Client: Which surface does my binder cover? The target is a TusA family sulfurtransferase from Reinekea, and the binder is a 94-residue minibinder.

Target: MSVHQNHTEQESRLRIDTKTMRCPMPLLKLKMALSQCQVGTCIELEATDAGSKKDIPAYIELTKHRLVEQRDADGVYTFCIIKGE

Starting binder: STIIVLANFKGKDITVIITFKEPISPDADLEAYIFDNGALVVVIDGVAYAFEVPEGAPPEIHFEAEKQGVEVTEKEKALLKKNYPPHEAEVKNQ

Co-folded model of the target and the binder:
Amino acid sequence: MSVHQNHTEQESRLRIDTKTMRCPMPLLKLKMALSQCQVGTCIELEATDAGSKKDIPAYIELTKHRLVEQRDADGVYTFCIIKGE
Amino acid sequence: STIIVLANFKGKDITVIITFKEPISPDADLEAYIFDNGALVVVIDGVAYAFEVPEGAPPEIHFEAEKQGVEVTEKEKALLKKNYPPHEAEVKNQ
């Protein structure tokens, strides 16, 4: 079921909105999503807790996943992660 | 099962009572961490559950654990504690 969704045009992308959550919830949500998707999936996560700028990159460094983009726009931090092995 | 967490949050002693729909082994390894931002993380046999304690919380708070837990490794737990040094809280299986 989709309305107007980017996923119909970008088959391997998942979006996770954690803008209402405090750390470490965004990281835990990210880990849950990575466990449930296939290798090569791109996860786009949004957060507003500044702690995510430290804990998400540090977590990805412990894994085979790849952090391919990190943006900060008006207090919204966006992370794009590719699921690895 | 009922998990009881005794924590100090911003100088106030609070009791957090968490109800799980599934039974929890009396032999389960239990850890609890309270962060300055009000996040409370309870780890049961390596599975993390997170809750948000509001500013000005009453001395006794009740949660129901409706969300699935997230398995965490020792390195991942160390990472969370390093980035946000928590206070370790006392946790008991009711």

Consultant: It covers two helical stretches of the target, around M25 to M32 and G51 to L62, and the loop holding R22, C23 and P24. Hydrophobic side chains mingle there with charged ones such as K31 and D55. Every structure and binding outcome here is computed, with no measurement behind it.

Client: With the start as the reference, what does the binder mutant D36->E/N37->G/A39->V/Q68->N do?

Consultant: Predicted binding is improved. On strand 4, A39 touches only the target's R22, while the larger valine also reaches P24 and M25, plausibly filling a hydrophobic gap. Loop residue G37 keeps a backbone hydrogen bond to R22 but loses the asparagine's bond to C23. E36 and N68 make little contact. No change is isolated, and all carry into the new reference.

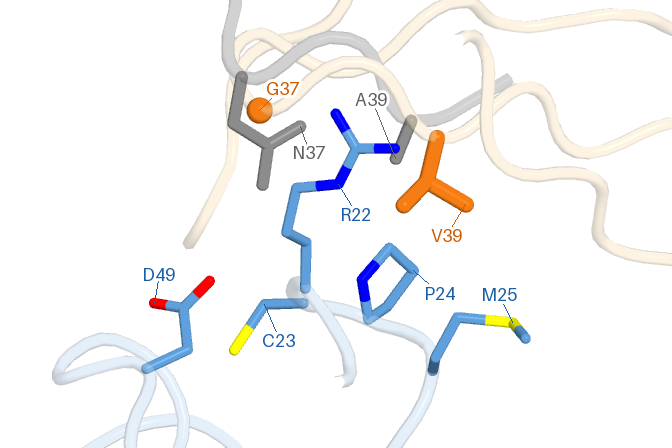
A39->V and N37->G near the target's R22, C23, P24 and M25, with old side chains gray, new ones orange and target residues blue. In every panel, a dashed line is a polar contact in that particular model; the discussion ignores those that don't recur across predictions.

Client: What about L6->N/E64->D?

Consultant: This mutant improves predicted binding and becomes the reference. Neither strand position touches the target steadily, before or after, so their contacts don't explain it. The binder shifts, however: its E36 forms a salt bridge with the target's R22, V39 and A50 meet L28, and G37 loses its bond to R22.

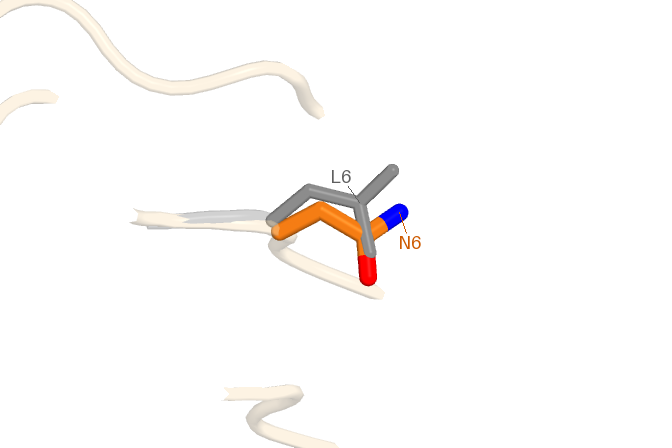
L6->N, with the old binder laid onto the new pose and no target residue close enough to draw.

Client: And F35->Y/E52->D/Y84->V?

Consultant: Predicted binding is reduced, so the reference stays. The binder's loop residue Y84 lies against the target's C23 and P24 and hydrogen-bonds to D55. Valine, with neither ring nor hydroxyl, meets only M25 in a different pose. Y35 trades P24 for M25, while D52 keeps the salt bridge to K29. Losing the tyrosine at 84 may be part of the cost.

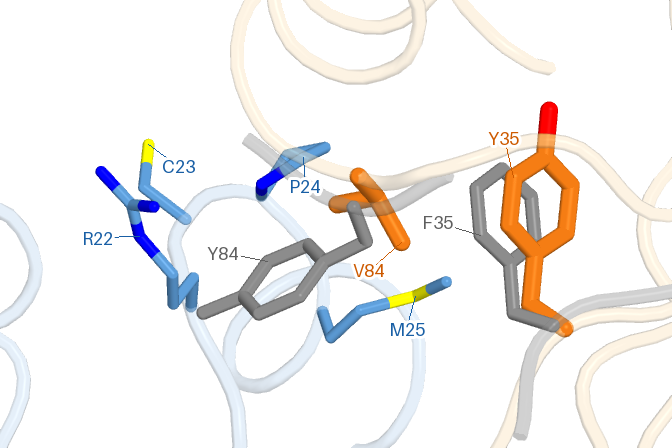
Y84->V and F35->Y near the target's R22, C23, P24 and M25, with the old binder laid onto the new pose.

Client: How does N83->Y/Y84->L fare?

Consultant: It reduces predicted binding and is dropped. On the binder's helix, Y83 keeps the asparagine's hydrogen bond to the target's D55 and adds contact with C23 and P24. But L84 has no steady partner, and the pose shifts. A tyrosine one position earlier apparently cannot replace Y84.

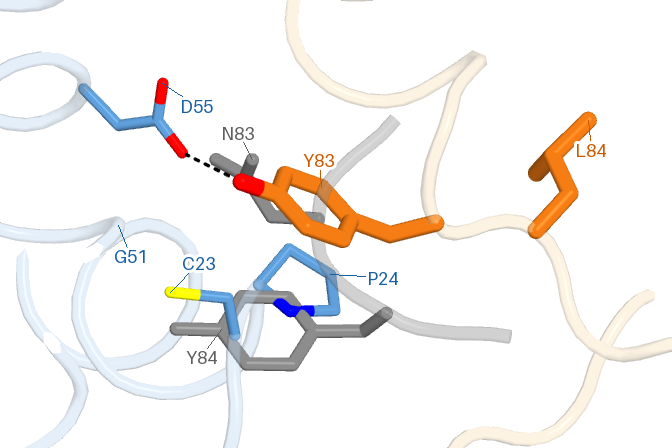
N83->Y and Y84->L beside the target's C23, P24, G51 and D55.

Client: What happens with A50->R/E76->R/L79->F?

Consultant: Predicted binding is greatly reduced, and the binder cannot be placed reliably. In the reference, its small A50 rests on the target's L28, while on the helix E76 pairs with K31 and L79 lies against A58 and Y59. Arginine at 76 could repel K31 and the other changes could crowd the interface, but that is inference.

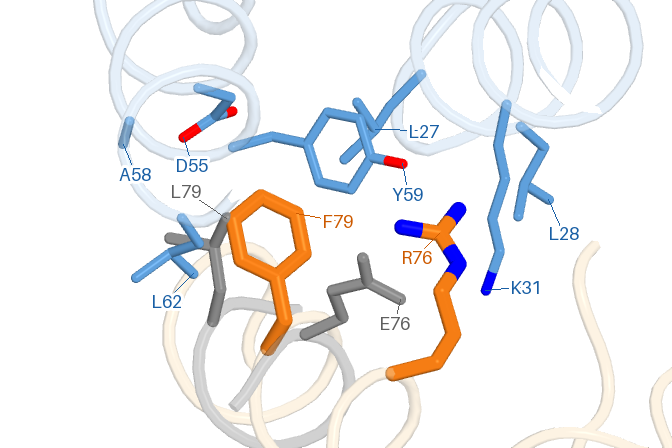
L79->F and E76->R with the target's L27, L28, K31, D55, A58, Y59 and L62.

Client: Suppose we take E52->L/V70->G/Y84->Q.

Consultant: Predicted binding is sharply reduced, with no trustworthy arrangement to inspect. The mutant removes the charge that pairs strand residue E52 with the target's K29, the loop valine that covers K31 and M32, and the ring at 84. Any of these losses could matter.

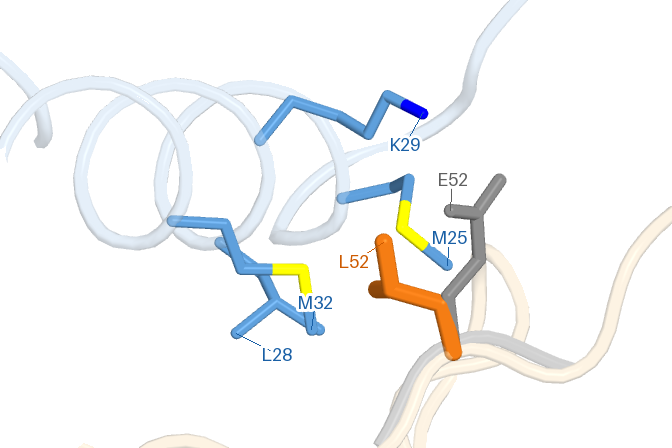
E52->L near the target's M25, L28, K29 and M32, with the mutant laid onto the reference pose.

Client: What comes of N83->W/E88->P/K92->R?

Consultant: Predicted binding is improved, and this becomes the reference. N83 offers a hydrogen bond to the target's D55; tryptophan instead spreads its broad ring across K54, D55 and A58. The binder's Y84 stays in place and gains a hydrogen bond to the G51 backbone, though L80 leaves L27. Positions 88 and 92 have no steady contact either way, so W83 is the likeliest contributor, although it is not isolated.

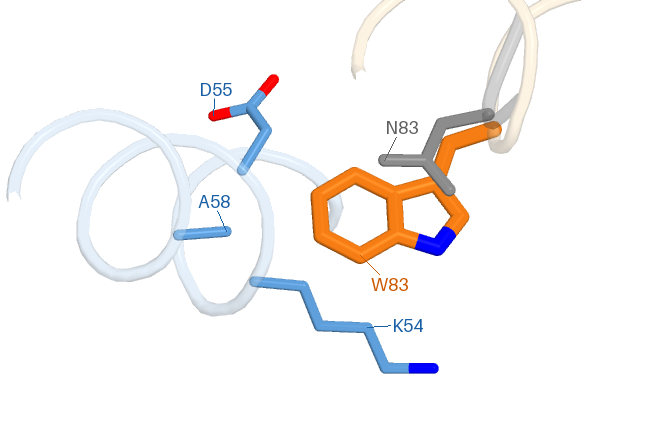
N83->W beside the target's K54, D55 and A58.

Client: And F20->K/G37->P/V39->I?

Consultant: Here predicted binding is much reduced. The binder sits differently, with I39 touching the target's M25 and M32 where valine covers P24, M25 and L28. P37 presses against M25, which glycine only grazes. Position 20 stays off the interface, though lysine on that strand might disturb the binder's fold.

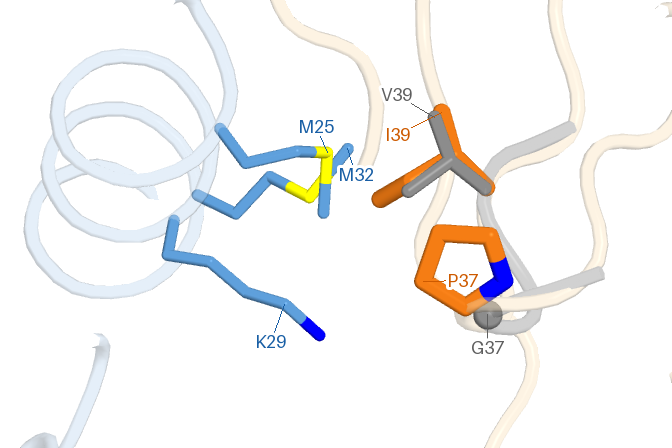
V39->I and G37->P near the target's M25, K29 and M32, with the old binder laid onto the new pose.

Client: What does F51->V/L79->K do?

Consultant: It reduces predicted binding substantially. Lysine at 79 leaves the target's A58 and Y59 for L62, and a charged tip probably suits that hydrophobic patch poorly. The binder's strand position 51 hardly meets the target in either form, but the pose shifts and V39 and A50 lose L28.

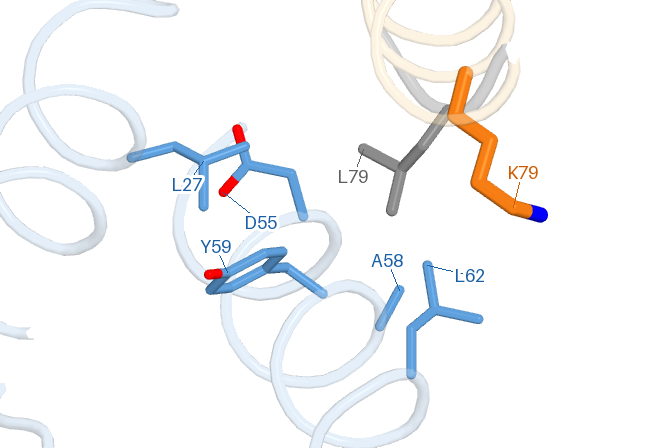
L79->K with the target's L27, D55, A58, Y59 and L62.

Client: How about E36->K/F51->E/E52->D?

Consultant: Predicted binding is heavily reduced. Reversing the charge at 36 removes its salt bridge to the target's R22. In a shifted pose, D52 pairs with R22 instead of K29, E51 only brushes M25, and V39 and A50 again come off L28. The replacement bridge apparently does not compensate.

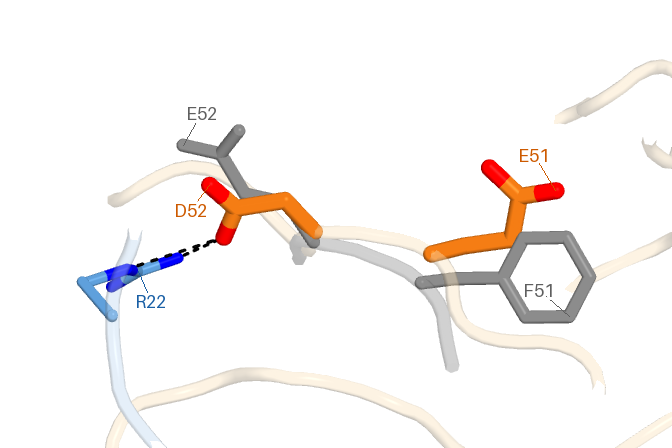
E52->D and F51->E near the target's R22, with the old binder laid onto the new pose.

Client: And V39->I/V72->L/E90->T?

Consultant: The mutant shows greatly reduced predicted binding. As the binder shifts, I39 again exchanges the target's P24 and L28 for M32. Loop residue L72 reaches L28, where valine only skims K31, and position 90 stays out of contact. Both isoleucine mutants suggest limited room at 39, though each has other changes.

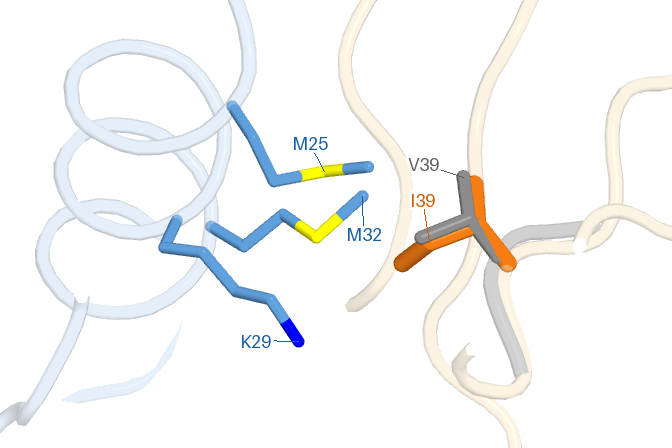
V39->I near the target's M25, K29 and M32, with the old binder laid onto the new pose.

Client: What is the outcome for A50->E/F51->P/V70->T?

Consultant: Predicted binding is reduced by a wide margin. The binder adopts another pose, with E50 bridging to the target's K29 and touching M32 instead of L28. T70 keeps the valine's partners, K31 and M32. P51 makes no steady contact and, lacking a backbone NH, may distort its strand.

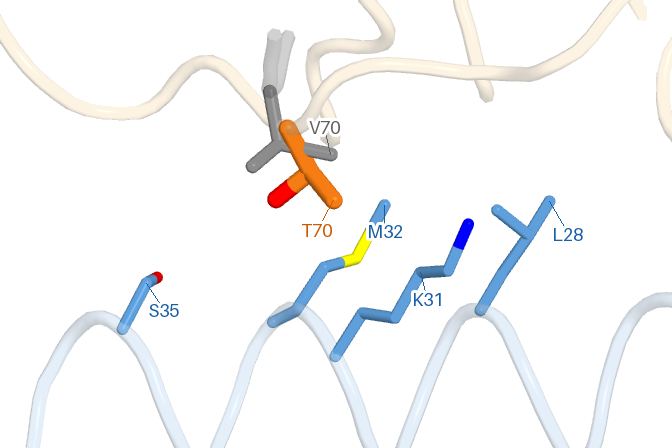
V70->T beside the target's L28, K31, M32 and S35.

Client: Take F51->L/E52->S.

Consultant: That strongly reduces predicted binding. Serine is short and uncharged, so position 52 loses the target's M25 and the K29 salt bridge. Both new residues merely graze M32, and V39 and A50 lose L28. F51 itself scarcely touches the target, so it may matter by supporting its neighbors.

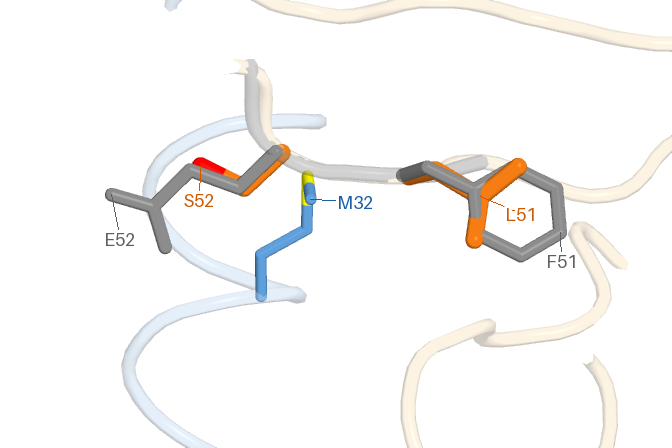
E52->S and F51->L near the target's M32, with the old binder laid onto the new pose.

Client: What about G37->E/V53->F/E71->Y/E76->Y?

Consultant: Predicted binding is markedly reduced. The binder loses its hold on the target's K31, both the backbone hydrogen bond from loop residue E71 and the salt bridge from E76. In the shifted pose, Y76 meets P24 and L27, E37 reaches M21, M25 and K29, and F53 has no steady partner. The new contacts seem a poor exchange.

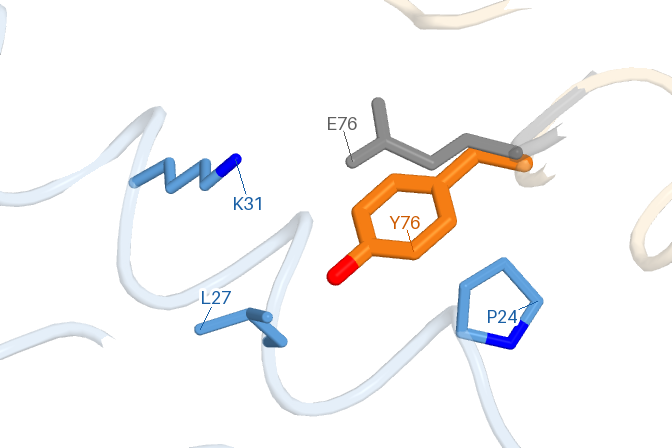
E76->Y with the target's P24, L27 and K31, with the old binder laid onto the new pose.

Client: And E71->K/V72->S/E76->I?

Consultant: Again, predicted binding is far reduced. The binder lies differently, with I76 against the target's P24 instead of K31 and Y59, and neither K71 nor S72 in steady contact. This fits a need for negative charge near K31.

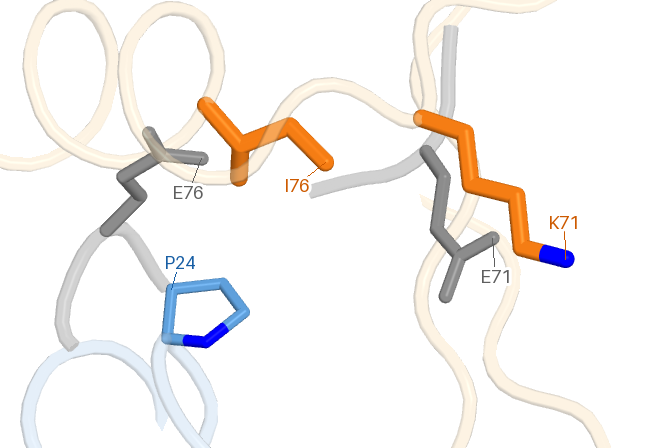
E76->I and E71->K near the target's P24, with the old binder laid onto the new pose.

Client: How does E36->Y/E52->D/E71->T/E76->G come out?

Consultant: Predicted binding is severely reduced, and no dependable placement emerges. The mutant removes the acids that pair with the target's R22 and K31, shortens the one facing K29, and replaces E71. Glycine may also loosen the binder's helix. These effects cannot be separated.

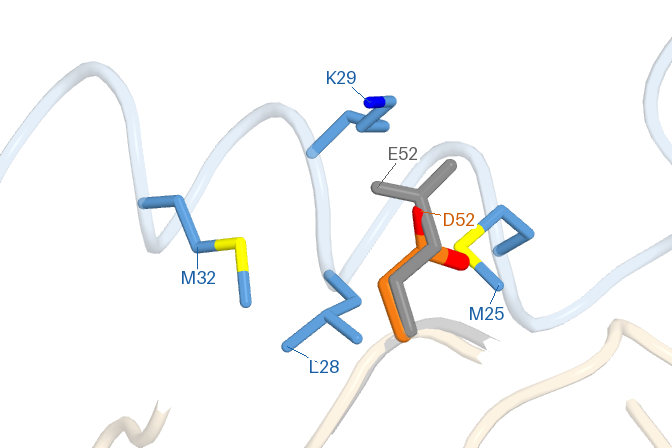
E52->D near the target's M25, L28, K29 and M32, with the mutant laid onto the reference pose.

Client: Which design is best overall?

Consultant: The one carrying L6->N/D36->E/N37->G/A39->V/E64->D/Q68->N/N83->W/E88->P/K92->R. Its predicted binding is greatly improved over the start, and its interface is modelled with confidence.

Final binder: STIIVNANFKGKDITVIITFKEPISPDADLEAYIFEGGVLVVVIDGVAYAFEVPEGAPPEIHFDAEKNGVEVTEKEKALLKKWYPPHPAEVRNQ

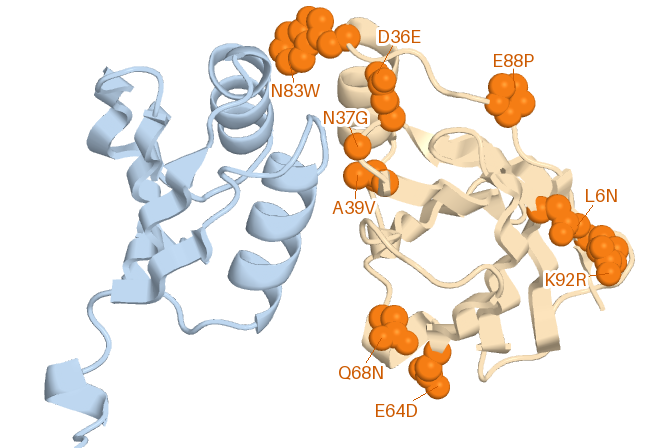
The whole final complex, with the target pale blue, the binder pale orange and side chains that differ from the start as orange spheres.

Client: So what does this target want from a binder?

Consultant: The predictions favor a hydrophobic center bordered by acids. Binder residues V39 and A50 fit compactly over the target's P24, M25 and L28, F35 and L80 add cover on P24, V70 meets K31 and M32, and L79 lies against A58 and Y59. Glutamates at 36, 52 and 76 pair with R22, K29 and K31, with E71's backbone also holding K31. W83 supplies a broad ring over K54, D55 and A58, while Y84 offers both a ring and hydrogen bonds near C23, G51 and D55.

Since changes come in groups, the cautions are inferences. The predictions disfavor removing or reversing those acids, shortening E52, enlarging V39, putting charge at 50 or 79, and replacing F51 or Y84.